User: How does an antibody grip a patch that mixes opposite charges, mostly on loops? The target is a DUF222 domain-containing protein from Rathayibacter, possibly just one domain of it.

Target sequence: MGTIDACRLLADRVEALAASDPPPRALIRAVARDIAGIRGGFLGPLDLLSGGRNRIRGRGFAEPYDDDTRGQARHFAGVAGATLHLGGPLAHLLLRTVGGDAAGSADDRLTRRAVEWSRLLRRGRLPVGDAGEWIRREICDCG

Starting Fv: VH: QVQLQQSGAELVKPGASVKLSCKASGYIFEDANMYWVKQRPGQGLEWIGEIDPENGVTNFNEKFKSKATLTVDKSSSTAYMQLSSLTSEDSAVYYCTRGRRMGYWGQGTLVTVSA VL: DIQMTQSPASLSVSVGETVTITCRASENIGIKLAWYQQKQGKSPQLLVYAANILGDGVPSRFSGSGSGTQYSLKINSLQSEDFGSYYCQHYYSSPLTFGGGTKLEIK

Here is the predicted structure of the unmutated complex.
């Protein structure tokens, strides 16, 4: 399989977007737009309802987060974007119920990590300069 | 809510061809390869091949390379497998399944090859 | 091609017992191994992938283990609904191949 490592590409794109040292919410918004196609402003909720776009198709996610599709980068970025509109707990609940994330599934596990990533950034516990490396370490397949 | 709905049972004559369908829902069709698996009555499972719905690229088990043709229709989220030059050895249940570790399976299509 | 040798071919056990089914790969496949359950007249269903990760909705009495070339599926406290056939399969490289199956019968 000609392997596009979408997880590492996601991390690389996050690192690139973080290079200007943006505020955490601006980083998350840019990630959601560039990876999942979730726009800012009034268009954001519409894009979330439509499910966004899959801008990085590929694999490379660690097995607990791998649903055996090429769409997990979009899932991560889209969930992170949803936390900006809904907050972490509500975004997680919505994806578990309406979004189809079965409890204990790879999608549910990835959702939890995306909510965590967003919260750590927004609360200043994860510097934006480390946002990409966190994904490489915590989410991507190391091997 | 991933679902793979396969076409109904087929009764066909030796030497004919048959085209089986597998309609996918509950995920983005282009994001995962569709796999096809053969099971003869009372027998184990054999991988036939796979197709990438994004670009139509296929990969086959060498055993089935001249027997099976795989295609997709993106607009209907449907994968197809055509079996040619049918013999009694082709009588089996055929499954479509999504992904390399085959996490989701269709209900199967029984093909019976009878004179 | 990587061959998957599965044992035993059949096994007769009572409800409540613990069952172990083994699978050996002819080459190192790392953790790229899945286990499936097939009940009579039904499609196979994923039980375990990546050697030890339970599929969605799979009861915790199922567990997988192994790496490299040796793998096991364990069913603790067997239930009557566990009757059926079990297959291992590698997804390390093409062609994908399945073990020969284990038919689990209730004694």
């Amino acid at each position: 399989m000609g392997t596009i490592d979408a997880c590492r590409l996601l991390a690389d794109r996050v690192e690139a977007l973080a290079a200007s040292d943006p505020p955490p919410r601006a980083l998350i918004r840019a990630v959601a737009r560039d990876i999942a196609g979730i726009r800012g402003g009034f268009l954001g909720p519409l894009d979330l309802l439509s499910g966004g776009r899959n801008r990085i198709r590929g694999r490379g996610f660690a097995e607990p987060y791998d649903d055996d599709t090429r769409g997990q980068a979009r899932h991560f970025a889209g969930v992170a974007g949803a936390t900006l509109h809904l907050g972490g707990p509500l975004a997680h609940l919505l994806l578990r119920t309406v979004g189809g994330d079965a409890a204990g599934s790879a999608d549910d596990r990835l959702t939890r990590r995306a909510v965590e990533w967003s919260r750590l950034l927004r609360r200043g516990r994860l510097p934006v300069g480390d946002a990409g490396e966190w994904i490489r370490r915590e989410i991507c397949d190391c091997g | 809510q991933v679902q793979l709905q396969q076409s109904g049972a087929e009764l066909v004559k030796p030497g004919a061809s048959v085209k089986l369908s597998c309609k996918a829902s509950g995920y983005i069709f282009e994001d995962a390869n569709m796999y096809w698996v053969k099971q003869r009555p009372g027998q184990g499972l054999e991988w036939i091949g796979e197709i990438d719905p994004e670009n139509g690229v296929t990969n086959f088990n060498e055993k089935f390379k001249s027997k099976a043709t795989l295609t997709v229709d993106k607009s209907s989220s449907t994968a197809y497998m055509q079996l040619s030059s049918l013999t009694s050895e082709d009588s089996a249940v055929y499954y479509c399944t999504r992904g390399r570790r085959m996490g989701y399976w269709g209900q199967g299509t029984l093909v019976t090859v009878s004179a | 091609d990587i061959q998957m040798t599965q044992s035993p071919a059949s096994l007769s056990v009572s409800v409540g017992e613990t069952v172990t089914i083994t699978c050996r790969a002819s080459e190192n496949i790392g953790i790229k191994l899945a286990w499936y359950q097939q009940k009579q007249g039904k499609s196979p269903q994923l039980l375990v992938y990546a050697a030890n990760i339970l599929g969605d909705g799979v009861p915790s009495r199922f567990s997988g283990s192994g790496s490299g070339t040796q793998y096991s599926l364990k069913i603790n406290s067997l239930q009557s609904e566990d009757f059926g056939s079990y297959y291992c399969q590698h997804y390390y490289s093409s062609p994908l191949t399945f073990g020969g199956g284990t038919k689990l019968e209730i004694k």

Expert: Arginines sit close to aspartates and glutamate here, so a charge that attracts one neighbor can repel another, and any polar group buried must replace the water it loses. All structures and outcomes here are computed, not measured. Numbering is sequential along each chain, and binder residues are marked VH or VL. Each mutant is compared with the incumbent, the best design so far.

User: What happens with tyrosine in place of VH Ala32 and arginine in place of VL Ile31?

Expert: Predicted affinity decreases sharply. VH Ala32, in CDR-H1, rests against target Thr69, while VL Ile31 only grazes target Glu63. The mutant has no reliable pose. The ring may be too bulky, but either mutation could be responsible.

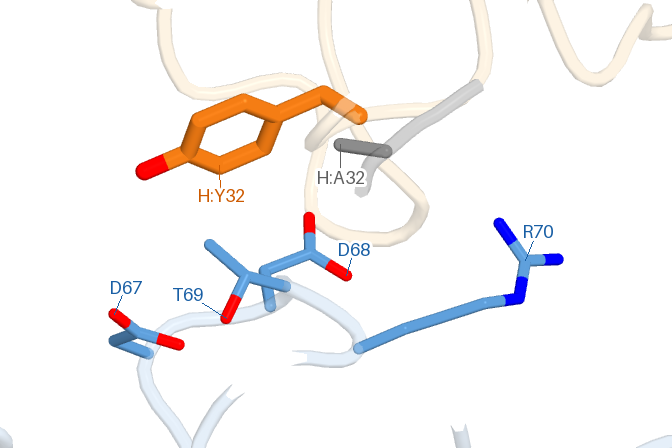
Tyrosine in place of VH Ala32 near target Asp68 and Thr69, with the old side chain gray, the new orange and target residues blue. Here and below, any dashes link polar atoms that lie close in one sampled model; the text counts only contacts that most of the models share.

User: And glycine in place of VL Ala50, with leucine in place of VL Ile53?

Expert: The modelled interaction gets stronger, making this the incumbent. In CDR-L2, glycine largely gives up alanine's packing on target Glu63, while leucine touches Glu63 and adds Pro64. VL Tyr91 gains a hydrogen bond to Glu63, and VL Lys32 a salt bridge to target Asp141. Losing the methyl may let this region settle differently, though neither mutation is isolated.

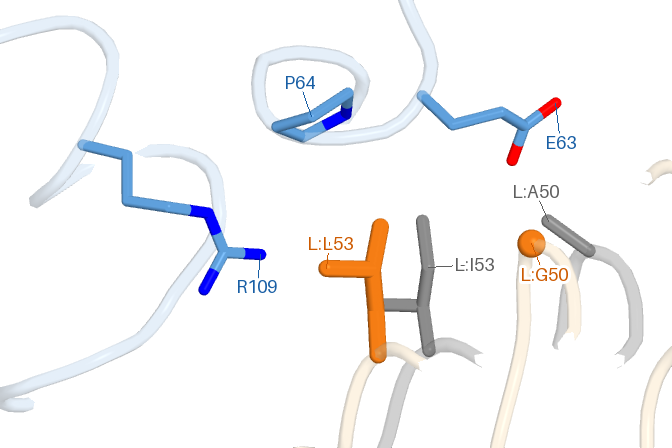
Glycine in place of VL Ala50 and leucine in place of VL Ile53, with target Glu63 and Pro64.

User: What about threonine in place of VH Asn33 and serine in place of VL Lys32?

Expert: The predicted effect is strongly negative. VH Asn33 hydrogen-bonds to target Arg70, and VL Lys32 pairs with target Glu63 and Asp141. The replacements may not reach those partners, but without a dependable pose that is conjecture.

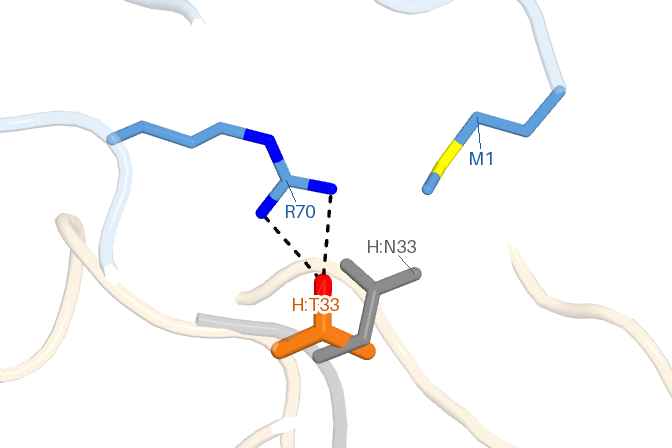
Threonine in place of VH Asn33, with target Met1 and Arg70.

User: Suppose serine goes in place of VH Met102, and isoleucine returns in place of VL Leu53?

Expert: Predicted affinity increases, and this mutant becomes the incumbent. Local contacts don't explain it: VH position 102 still just brushes target Asp68, and VL position 53 still covers Glu63 and Pro64. Elsewhere, salt bridges join VH Asp31 to target Arg74 and VH Arg100 to target Asp66, and VH Arg101 escapes the like charge of target Arg59. A subtle loop shift might account for this.

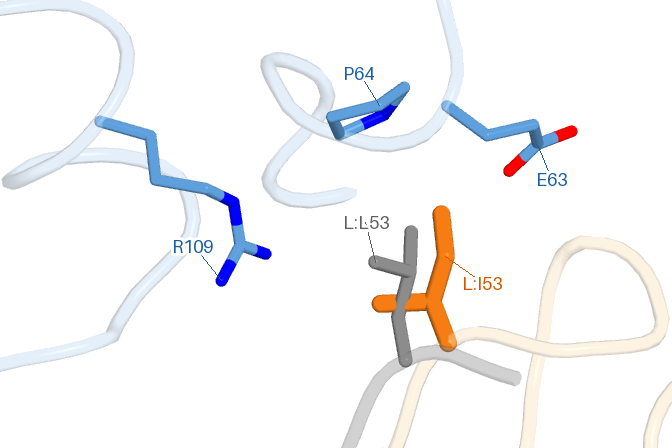
Isoleucine in place of VL Leu53, with target Glu63 and Pro64.

User: How does tyrosine in place of VH Asp52 fare?

Expert: It is less likely to bind, by the model. This CDR-H2 aspartate forms salt bridges with target Arg57 and Arg70, whereas tyrosine merely lies against Arg70. VH Asp31 picks up Arg57, apparently without making up for the lost charge.

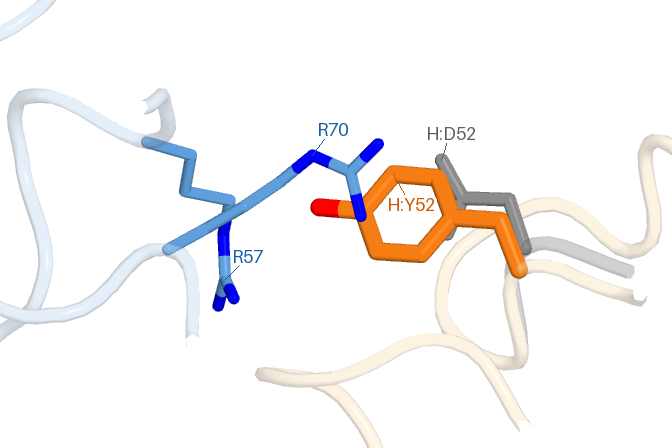
Tyrosine in place of VH Asp52, with target Arg57 and Arg70.

User: And serine in place of both VH Asp31 and VL Tyr49?

Expert: The modelled interaction gets much weaker. VH Ser31 keeps the backbone hydrogen bond to target Arg70 but loses aspartate's links to Asn54 and Arg74. In the framework, VL Ser49 lacks tyrosine's hydrogen bond to target Arg109. VH Arg101 also slips off target Asp68. The individual costs can't be separated.

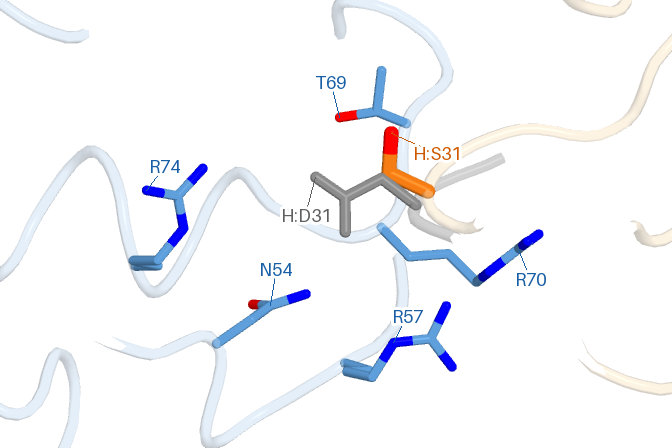
Serine in place of VH Asp31, with target Asn54, Arg70 and Arg74.

User: What does aspartate in place of VH Asn33 do?

Expert: The predicted effect is positive, so it joins the incumbent. Asparagine's hydrogen bond to target Arg70 gives way to salt bridges with Arg59 and Arg70. The side chains are nearly the same shape, which points to charge as the benefit.

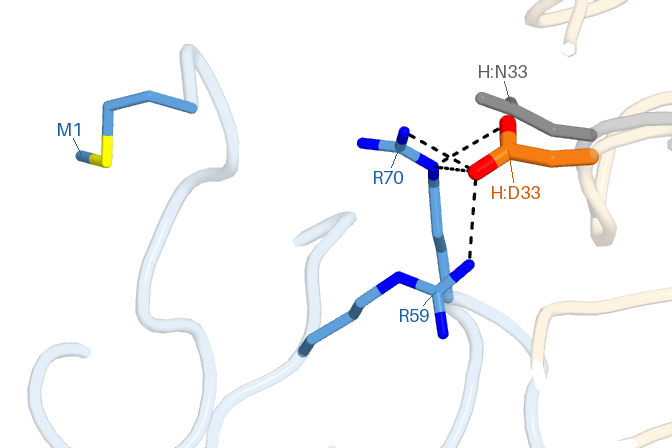
Aspartate in place of VH Asn33, with target Arg59 and Arg70.

User: What about asparagine in place of VH Asp52?

Expert: Predicted affinity decreases. The salt bridges to target Arg57 and Arg70 dwindle to a hydrogen bond with Arg70, and VH Glu54 stops touching Arg57. Since a similarly sized amide loses out just as tyrosine does, the missing negative charge is the likely cause.

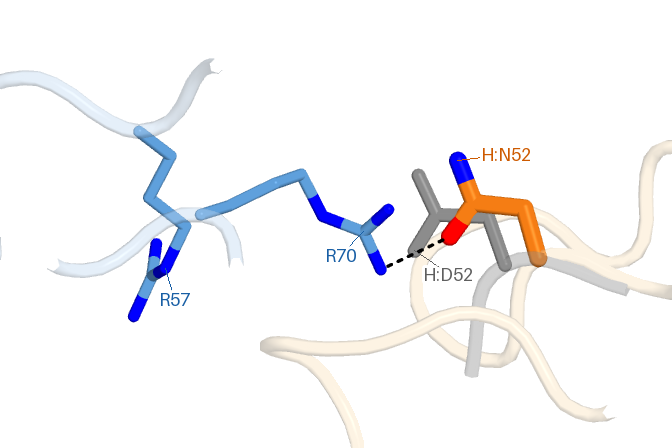
Asparagine in place of VH Asp52, with target Arg57 and Arg70.

User: How about threonine in place of VH Ala32 with serine in place of VL Lys32?

Expert: By the model, this mutant is far less likely to bind. Threonine stays against target Thr69 and adds a hydrogen bond to the Asp68 backbone, but serine forfeits lysine's salt bridges to target Glu63 and Asp141. Both mutants with VL Ser32 fare badly, suggesting the lysine matters, though each carries another mutation.

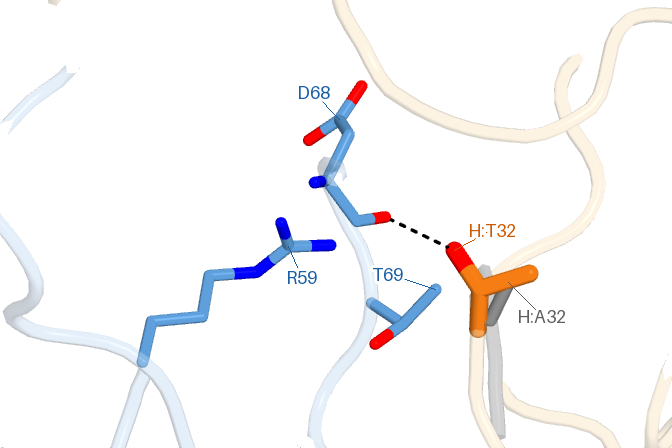
Threonine in place of VH Ala32, with target Asp68 and Thr69.

User: And alanine in place of both VH Gly99 and VL Ile53?

Expert: Predicted affinity decreases steeply, and no trustworthy pose emerges. In the incumbent, VH Gly99 skims target Asp68 and VL Ile53 covers target Glu63 and Pro64. An added methyl could distort CDR-H3, trimming isoleucine could cost packing, or both.

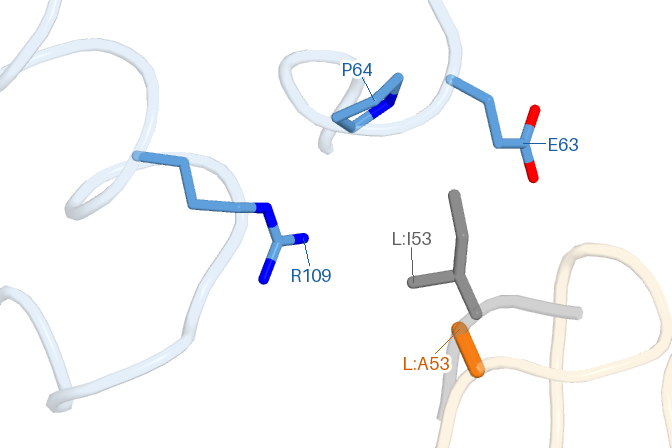
Alanine in place of VL Ile53, with target Glu63 and Pro64.

User: What follows from asparagine in place of VL Ser93?

Expert: The predicted effect is about neutral, and the incumbent stays. Neither side chain makes lasting contact with the target from this CDR-L3 position. VL Ile31 settles against target Glu63, with no evident benefit.

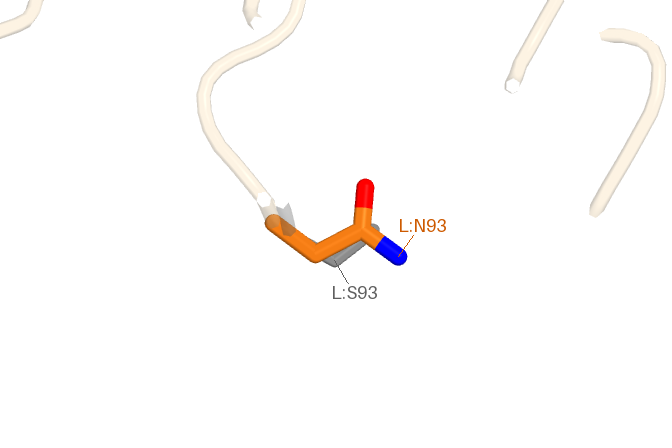
Asparagine in place of VL Ser93, with no target residue near enough to draw.

User: Now asparagine in place of VH Asp52, together with alanine in place of VL Gly50?

Expert: The modelled interaction gets weaker. Alanine regains its packing on target Glu63, but asparagine again offers only a hydrogen bond to target Arg70. VH Glu54 pairs with Arg70, while VH Asp33 loses target Arg59. Asparagine is unfavorable alone, so this says little about alanine.

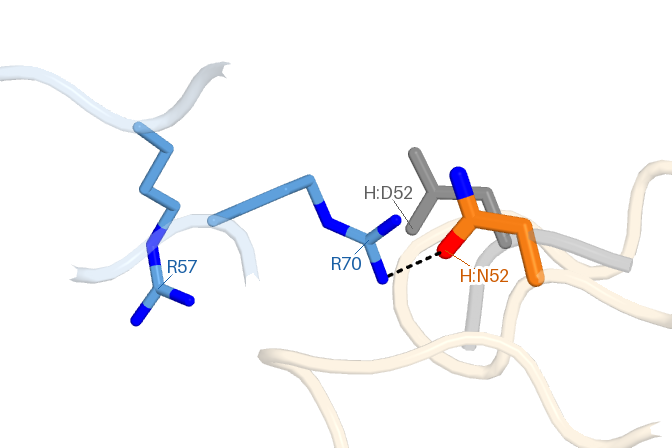
Asparagine in place of VH Asp52, with target Arg57 and Arg70.

User: What about methionine in place of VL Tyr49 and glycine in place of VL Tyr91?

Expert: There is a large decrease in predicted affinity. Methionine cannot reproduce tyrosine's hydrogen bond to target Arg109 and hardly reaches it. Glycine removes both the packing and the hydrogen bond at target Glu63. Either tyrosine, or both, probably supports the interface.

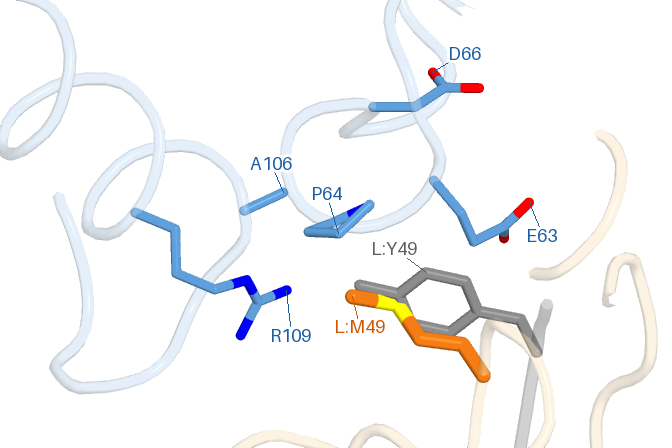
Methionine in place of VL Tyr49, with target Glu63 and Arg109.

User: And serine in place of VH Ala32 with tryptophan in place of VH Asp33?

Expert: Binding becomes much less likely, by the model, with no convincing pose. Tryptophan removes the charge facing target Arg59 and Arg70 and adds considerable bulk, which is plausibly the larger problem. Serine's effect beside target Thr69 remains unresolved.

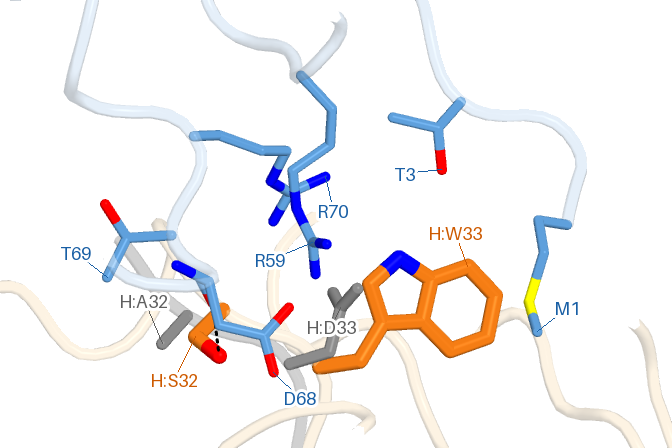
Serine in place of VH Ala32 and tryptophan in place of VH Asp33, with target Arg59, Thr69 and Arg70.

User: What does histidine in place of VH Ala32 do?

Expert: Its predicted effect is markedly negative. Histidine still touches target Thr69, but VH Asp31 loses target Arg74 and the Arg70 backbone, and VH Arg98 loses the backbone of target Asp67. The ring seems to pry its neighbors away. A tight space would fit the other substitutions here too, though only histidine appears alone.

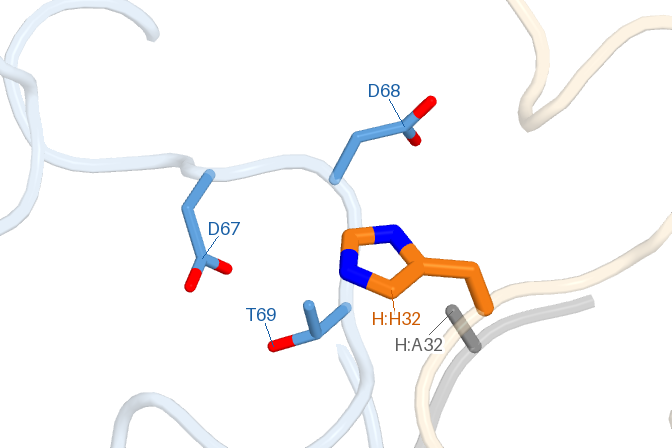
Histidine in place of VH Ala32, with target Asp67, Asp68 and Thr69.

User: Which design is best overall?

Expert: The incumbent carrying VH Asp33, VH Ser102 and VL Gly50. Its predicted affinity is far higher than the starting design's, and its interface is confidently modelled.

Final sequence: VH: QVQLQQSGAELVKPGASVKLSCKASGYIFEDADMYWVKQRPGQGLEWIGEIDPENGVTNFNEKFKSKATLTVDKSSSTAYMQLSSLTSEDSAVYYCTRGRRSGYWGQGTLVTVSA VL: DIQMTQSPASLSVSVGETVTITCRASENIGIKLAWYQQKQGKSPQLLVYGANILGDGVPSRFSGSGSGTQYSLKINSLQSEDFGSYYCQHYYSSPLTFGGGTKLEIK

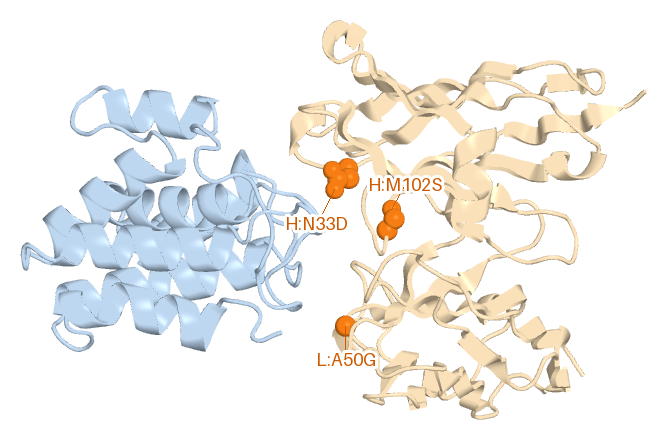
The final complex, target pale blue and binder pale orange, with side chains that differ from the start as orange spheres.

User: So what does this target want from a binder?

Expert: The predictions favor charges matched region by region. Aspartates at VH 31, 33 and 52 meet target Arg57, Arg59, Arg70 and Arg74, with the clearest evidence at 33 and 52. Opposite the target's acidic Glu63, Asp66 and Asp68 sit VH Arg100 and Arg101, while VH Arg98 holds the Asp67 backbone; these arginines are supported by contacts alone.

On weaker evidence from paired mutations, the predictions also favor VL Lys32 for target Glu63 and Asp141, tyrosines at VL 49 and 91 for target Arg109 and Glu63, and a branched hydrophobic side chain at VL 53 over target Pro64. They favor keeping alanine at VH 32 and, tentatively, glycine at VH 99. They argue against bulk at VH 32, neutral side chains at VH 33 or 52, and shortening the residues that reach the target's charges.